# Nanobody variants against a ribbon-helix-helix domain-containing protein from Rhodospirillales

Target sequence: MSGHAGQVMQIRNVKINGRRTSIRLEPTLWDAIEDICRREGLGLDDLCNRVAAERPASNFTSSLRCWVVDYYRGTLAAA

Starting nanobody (numbered sequentially along the chain): DVQLQASGGGSVQAGGSLRLSCVASQNIDSFLSLGWYRQVPGSQRERVALIGSDGTQYAGSVEGRFTISRDNAKNSIYLQMNNLKPEDSAVYYCRAFSSRPYWGQGTQVTVSS

Predicted structure:
């Protein structure tokens, strides 16, 4: 988390629907995604494929960010 | 909407075994993770076992004694609990996760010494 010099995006390659896709996200979001993967026992590709399938929006990165927020809201709301 | 029905709880003496079952209303292949959790009154639910795409995980307190498994043809997940101890007494809940968690109603396990 080095937000002092502004946004330092991190790029990771994932395979979505059999195609390599570069995803650019803030380090804090990658930390959250890694946390979700650890909590749910998921690989990154599988998580991203589910997000793409459930939210076929034109901007995958936006769908992924929203999915991450919804995950934490959903796990807090579902006691 | 996803419905989960847990069963198989009961009373058993320490050292005994129980097998919990959970039947889903939808194909369990559609979930990202499947798991069993347990709760004693006044405490938070704790994860006992989890099947995810990256493998199977167990709480340290049950490792080597409990086994989670699945049968896709029966839309079911199971928890085989061996060498049960009084501290395993709890309500056990199955959980399925895709974009949000879905919980079963729970089944009581009581282990007496």
């Amino acid at each position: 988390m080095s937000g002092h010099a502004g946004q330092v995006m991190q790029i990771r390659n994932v395979k979505i629907n059999g195609r390599r896709t570069s995803i650019r996200l803030e380090p804090t979001l990658w930390d959250a995604i890694e946390d979700i993967c650890r909590r749910e026992g998921l690989g990154l590709d599988d998580l991203c494929n589910r997000v793409a399938a459930e939210r076929p929006a034109s901007n995958f990165t936006s769908s992924l960010r929203c999915w991450v927020v919804d995950y934490y809201r959903g796990t807090l709301a579902a006691a | 909407d996803v419905q989960l029905q847990a069963s198989g709880g009961g009373s058993v003496q320490a050292g005994g075994s129980l097998r919990l079952s959970c039947v889903a209303s939808q194909n369990i292949d559609s979930f990202l993770s499947l798991g069993w959790y347990r709760q004693v009154p006044g405490s938070q639910r704790e994860r006992v076992a989890l099947i995810g795409s990256d493998g199977t995980q167990y709480a340290g307190s049950v490792e080597g004694r409990f086994t989670i498994s699945r049968d896709n043809a029966k839309n079911s997940i199971y928890l085989q609990m061996n060498n049960l101890k009084p501290e395993d007494s709890a309500v056990y809940y199955c959980r399925a996760f895709s974009s949000r968690p879905y919980w079963g109603q729970g089944t009581q396990v009581t282990v007496s010494s």

All structures and binding effects were computed rather than measured, and may be mistaken.

## 1. D29→N/G52→Y

Scored against the starting design, the first reference, D29→N/G52→Y was predicted to bind far worse. Binder D29 in CDR1 had only grazed target R50, and G52 in CDR2 had lain just beside target E40 and G41. The variant could not be placed reliably. A tyrosine ring may not have fitted so near the target backbone, although neither mutation was tested alone.

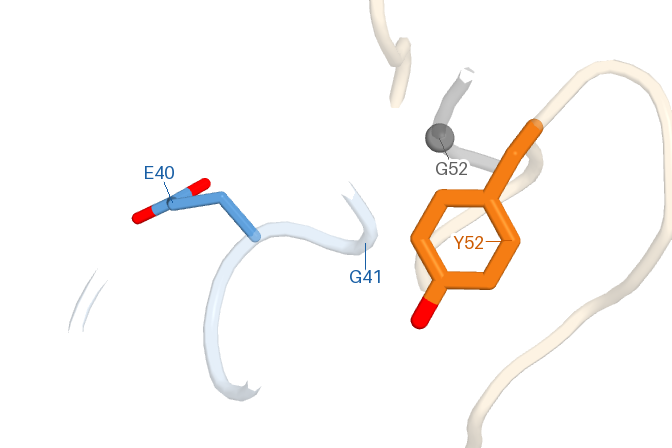
Close-up of G52→Y near target E40 and G41, with the old side chain in gray, the new one in orange and target residues in blue. Here and below, any dashes link polar atoms that lie close in one sampled model; the discussion ignores those that don't recur across predictions.

## 2. F97→L

The predicted effect of F97→L was inconsequential, and the reference was kept. Binder F97 in CDR3 had rested against target E40, W67 and Y71. Leucine retained E40 and Y71, while binder L32 picked up W67 and binder S33 stopped packing against E40. A smaller hydrophobic side chain apparently sufficed, perhaps because L32 compensated.

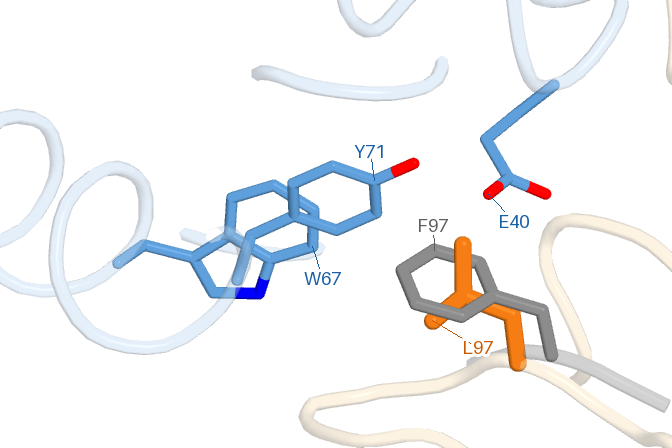
F97→L with target E40, W67 and Y71.

## 3. S53→N

S53→N was predicted to leave the nanobody a poorer binder and was discarded. In CDR2, S53 had hydrogen-bonded to target D46 and the G43 backbone. Asparagine lost both bonds, although it still touched D46 and kept a backbone bond to G41. Binder D54 also came near the like-charged D46. The longer amide probably could not reproduce the geometry of the serine hydroxyl.

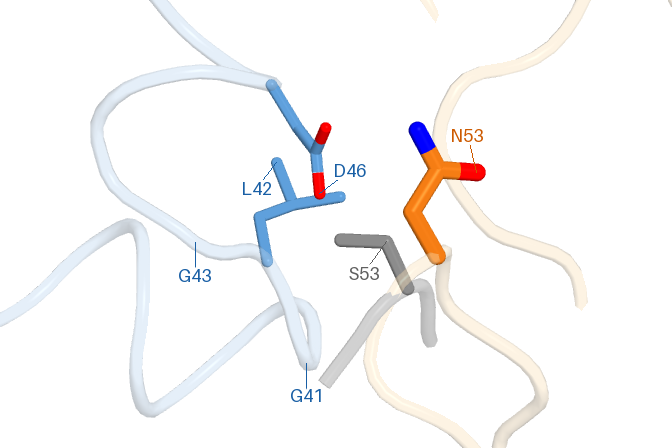
S53→N with target G41, L42, G43 and D46.

## 4. F97→W/S99→D

Carrying F97→W/S99→D, the modelled complex appeared less stable than the reference, which was retained. Tryptophan added target L42 to the phenylalanine's contacts, and binder S33 gained a bond to the E40 backbone. In CDR3, however, aspartate replaced a serine that had skimmed target E54 and W67, placing a negative charge near E54. Repulsion may have outweighed the added contacts, though tryptophan's bulk could also have contributed.

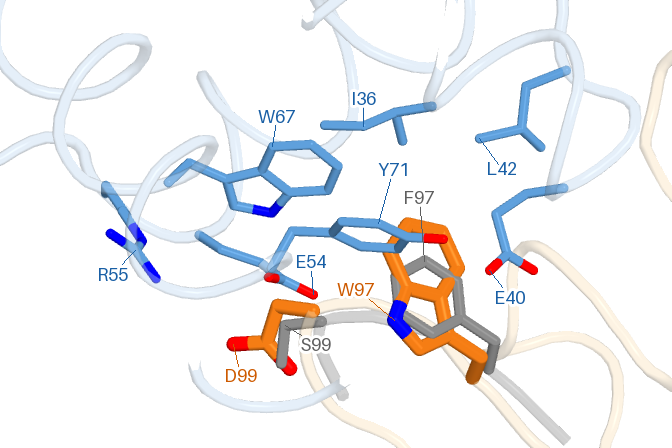
F97→W/S99→D with target E40, L42, E54, W67 and Y71.

## 5. L50→H

With L50→H, the complex was expected to be much less stable, and the mutation was dropped. Binder L50 in CDR2 had lain against target E40, whereas histidine yielded no dependable binding mode. A rigid, polar ring may have disturbed the setting of this glutamate, which also bonded to binder S33 and R95.

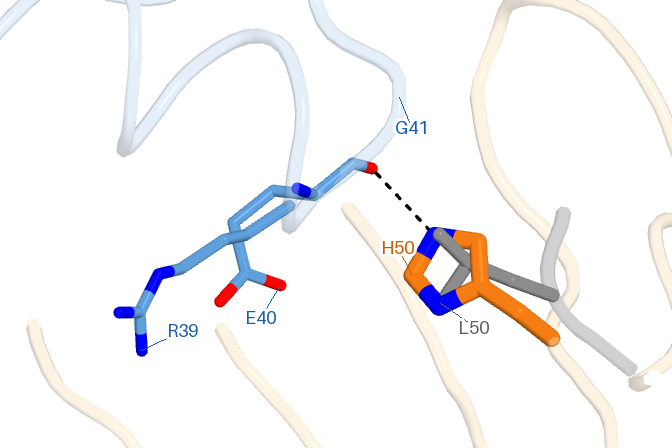
L50→H with target R39, E40 and G41.

## 6. D54→R/S98→G

D54→R/S98→G was predicted to bind better and became the reference. In CDR2, arginine kept the aspartate's backbone bond to target G41 and extended its packing from L42 alone to the G41–G43 loop. It also removed a negative charge from the vicinity of target D46. Position 98 in CDR3 remained marginal to target R50, E54 and W67. The contacts pointed to arginine, but a contribution from glycine could not be excluded.

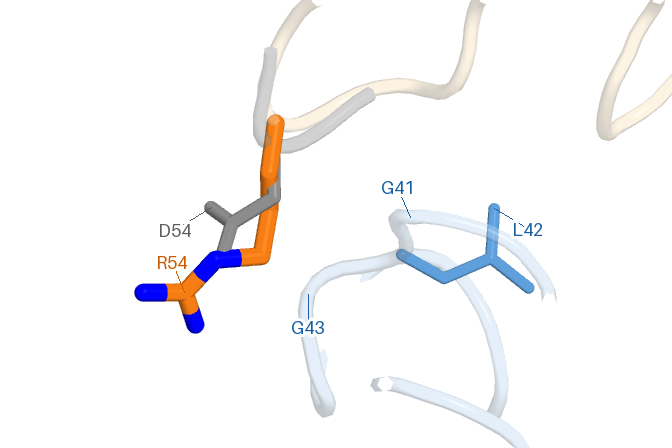
D54→R with target G41, L42 and G43.

## 7. G52→S/Q57→K

G52→S/Q57→K was judged beneficial to predicted binding, and both mutations were carried forward. Both CDR2 positions had previously made only glancing contact. Binder S52 now packed against target G41 and hydrogen-bonded to its backbone, while K57 reached the backbone of target R38. Binder S53 gave up its bonds to G41 and G43 and its packing on D46, but kept the D46 hydrogen bond. Together, the new donors seemed to outweigh those losses.

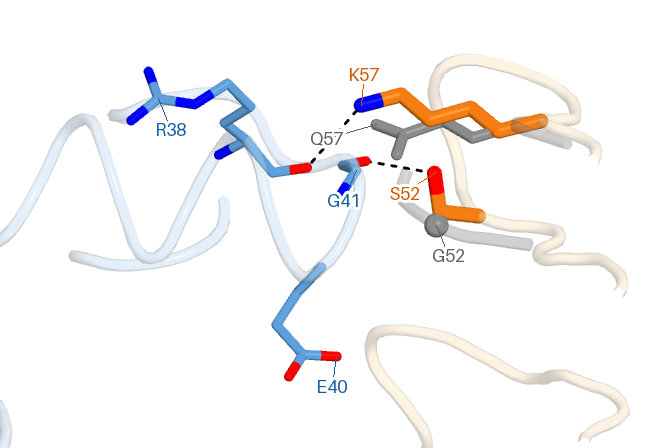
G52→S/Q57→K with target R38, E40 and G41.

## 8. R54→G/G98→S

R54→G/G98→S was predicted to make a poorer binder, so the reference stood. Glycine at 54 formed a backbone bond with target G41 but lost arginine's packing against G41 and L42. The restored S98 only brushed the target. Lost side-chain coverage of the loop was a plausible cause, although the two mutations were not separated.

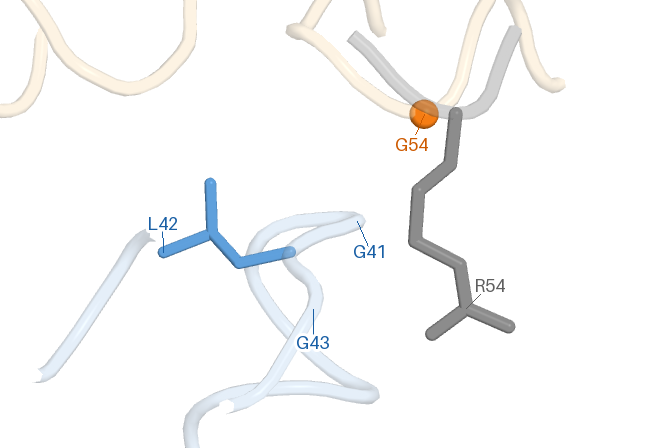
R54→G with target G41, L42 and G43.

## 9. R95→Q/S99→E

With R95→Q/S99→E, the computed complex appeared far less stable, and the pair was rejected. In the reference CDR3, R95 formed a salt bridge with target E40, while S99 hydrogen-bonded to target E54 and W67 and leaned on the latter. No trustworthy pose emerged for the variant. Glutamine removed the charge that paired with E40, and glutamate probably repelled E54; either could have been responsible.

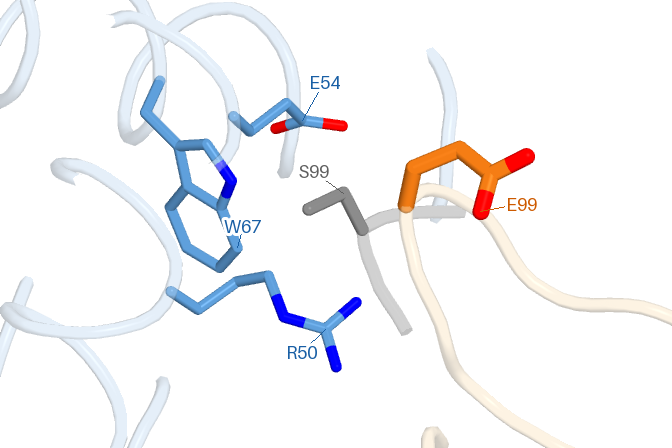
S99→E laid onto the reference pose, with target R50, E54 and W67.

## 10. F97→L

Introduced into the updated reference, F97→L was expected to stabilize the complex and was adopted. Leucine this time preserved the contacts with target E40, W67 and Y71. Binder G98 and S99 gained backbone hydrogen bonds to W67 and binder P101 settled against Y71, although S33 again lost its packing on E40. The smaller side chain may have let CDR3 sit closer. Given the neutral result in variant 2, the benefit apparently depended on the intervening mutations.

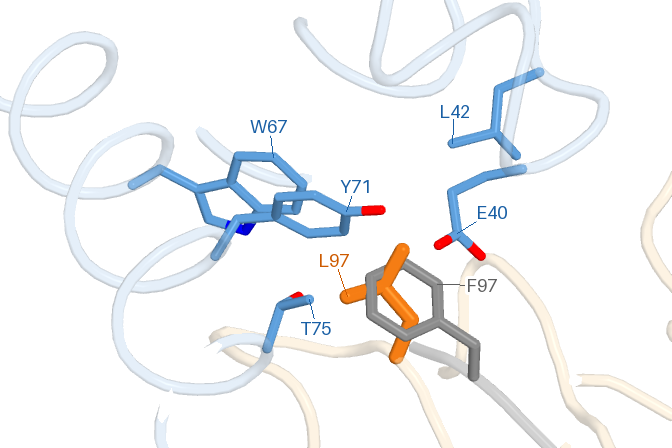
F97→L with target E40, L42, W67, Y71 and T75.

## 11. R54→L/G98→S

R54→L/G98→S was predicted to bind worse than the reference and was not kept. Leucine still covered target G41 and L42 and bonded to G41 through its backbone, and S98 kept the backbone bond to W67. Only the contact of binder P101 with Y71 disappeared. Packing at 54 therefore did not explain the result. Arginine's charge or glycine's flexibility may have mattered, since both were also removed in variant 8.

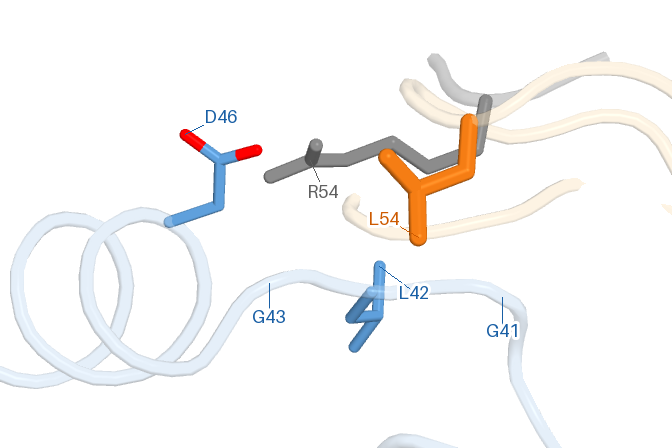
R54→L with target G41, L42, G43 and D46.

## 12. S53→G/L97→G

S53→G/L97→G was judged strongly detrimental to predicted binding and was discarded. Binder G53 lost the bond to target D46, and G97 lost leucine's packing, barely reaching E40. The nanobody shifted, breaking the bonds from K57 to target R38 and from G98 and S99 to target W67. New contacts of binder L32, S99 and P101 with E40, W67 and A78, respectively, did not compensate. Removing both side chains probably left the interface poorly anchored.

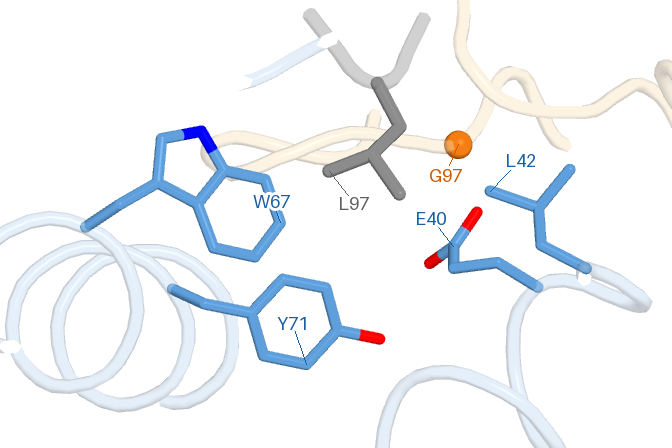
L97→G with target E40, L42, W67 and Y71.

## 13. S52→K/L97→G

S52→K/L97→G was predicted to leave a much poorer binder, and the reference was unchanged. The variant had no credible docked arrangement. Lysine replaced the small serine fitted against target G41, and glycine again removed the side chain lying on E40, W67 and Y71. Crowding at 52 would agree with variant 1, but the loss of leucine might have been enough alone.

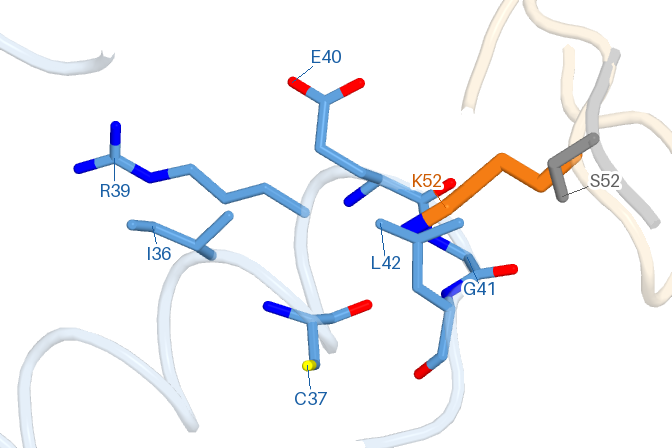
S52→K laid onto the reference pose, with target residues including R39, E40, G41 and L42.

## 14. L50→K

Carrying L50→K, the modelled complex appeared less stable, so leucine was retained. Lysine lay against target E40 without forming a salt bridge, and binder K57 lost its bond to the R38 backbone. Together with variant 5, this suggested that position 50 needed nonpolar packing, despite facing an acidic residue.

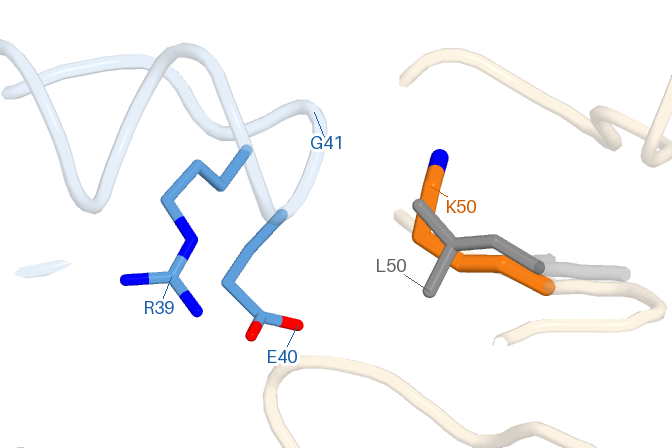
L50→K with target R39, E40 and G41.

## 15. L97→N

With L97→N, the complex was expected to be far less stable, and the mutation was rejected. Leucine had packed against target E40, W67 and Y71, whereas the asparagine variant could not be positioned with confidence. Because the two side chains are similar in size, polarity was the likely cause: an amide is costly to bury against aromatic rings without hydrogen-bond partners.

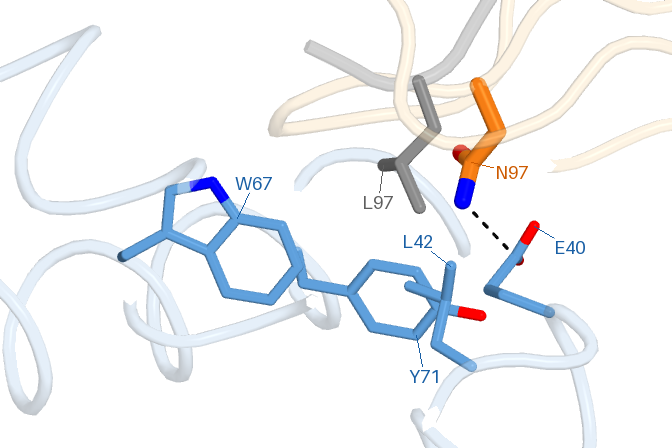
L97→N with target E40, L42, W67 and Y71.

## 16. S33→T

S33→T was predicted to bind worse and was not adopted. In CDR1, serine had hydrogen-bonded to target E40. Threonine instead bonded to that residue's backbone and packed against it, while binder R54 gained a salt bridge with target D45. These gains did not account for the decline, though the added methyl group may have steered the hydroxyl from a better interaction.

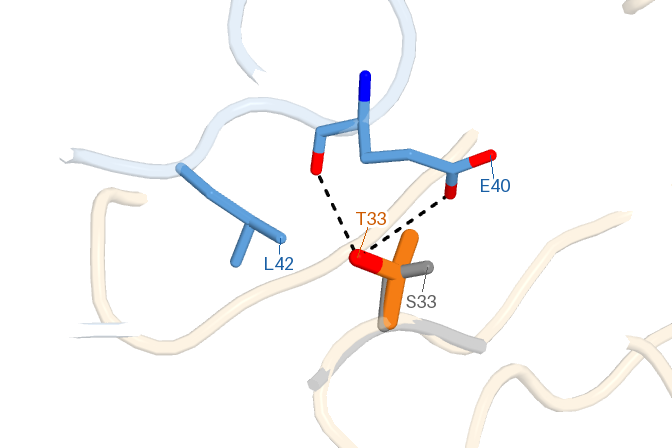
S33→T with target E40 and L42.

## 17. K57→L/L97→I

K57→L/L97→I was judged detrimental to predicted binding, leaving the reference in place. Leucine at 57 could not donate lysine's hydrogen bond to the target R38 backbone and only skirted R38, R39 and G41. Isoleucine at 97 maintained contact with E40, W67 and Y71. The lost bond was the more evident explanation, although a cost from isoleucine's different branching remained possible.

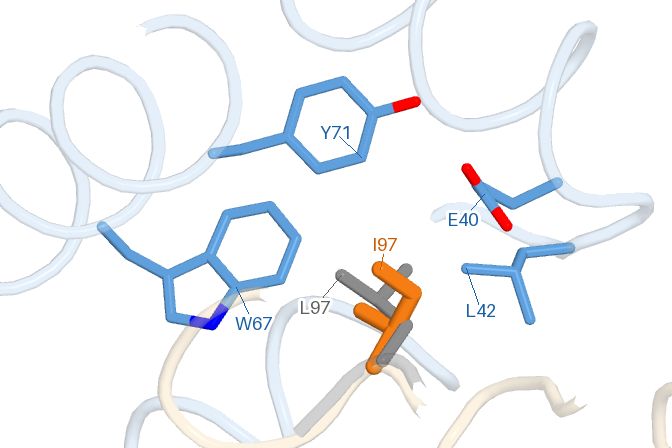
L97→I with target E40, L42, W67 and Y71.

## Final design and target preferences

The best design was variant 10, which carried G52→S/D54→R/Q57→K/F97→L/S98→G. It was predicted to bind far better than the starting nanobody, with moderate confidence in the modelled interface.

Final sequence: DVQLQASGGGSVQAGGSLRLSCVASQNIDSFLSLGWYRQVPGSQRERVALISSRGTKYAGSVEGRFTISRDNAKNSIYLQMNNLKPEDSAVYYCRALGSRPYWGQGTQVTVSS

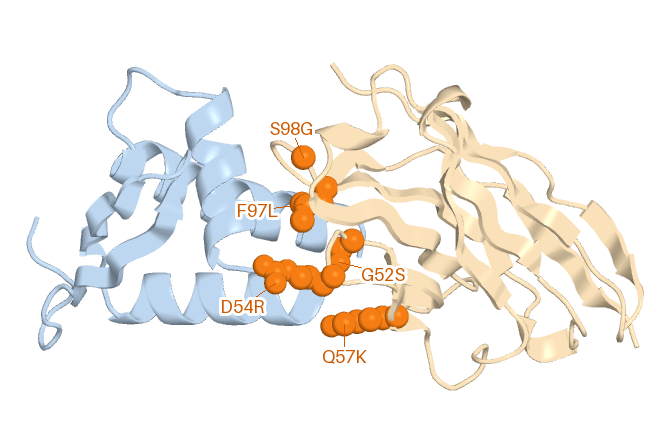
The final complex, with the target in pale blue, the binder in pale orange and side chains that differ from the start as orange spheres.

The predictions favored surrounding target E40 with complementary binder residues: positive R95 for a salt bridge, serine at 33 for a hydrogen bond and leucine at 50 for packing. The neighboring aromatic surface of target W67 and Y71 suited a medium-sized hydrophobic residue at 97, preferably leucine. Binder L32 and P101 extended that packing, and the backbone of G98 and S99 bonded to W67.

Along target R38–D46, the predictions favored hydrogen-bond donors of suitable reach: serine at 52 for the G41 backbone, serine at 53 for D46 and lysine at 57 for the R38 backbone. Arginine at 54, lying over G41 and L42, was preferred in combination with glycine at 98.

Single mutations argued against histidine or lysine at 50, asparagine at 53 or 97, and threonine at 33. Less directly, paired mutations suggested avoiding large residues at 52, glycine at 97, loss of the charge at 95, and acidic residues at 99, which faced target E54.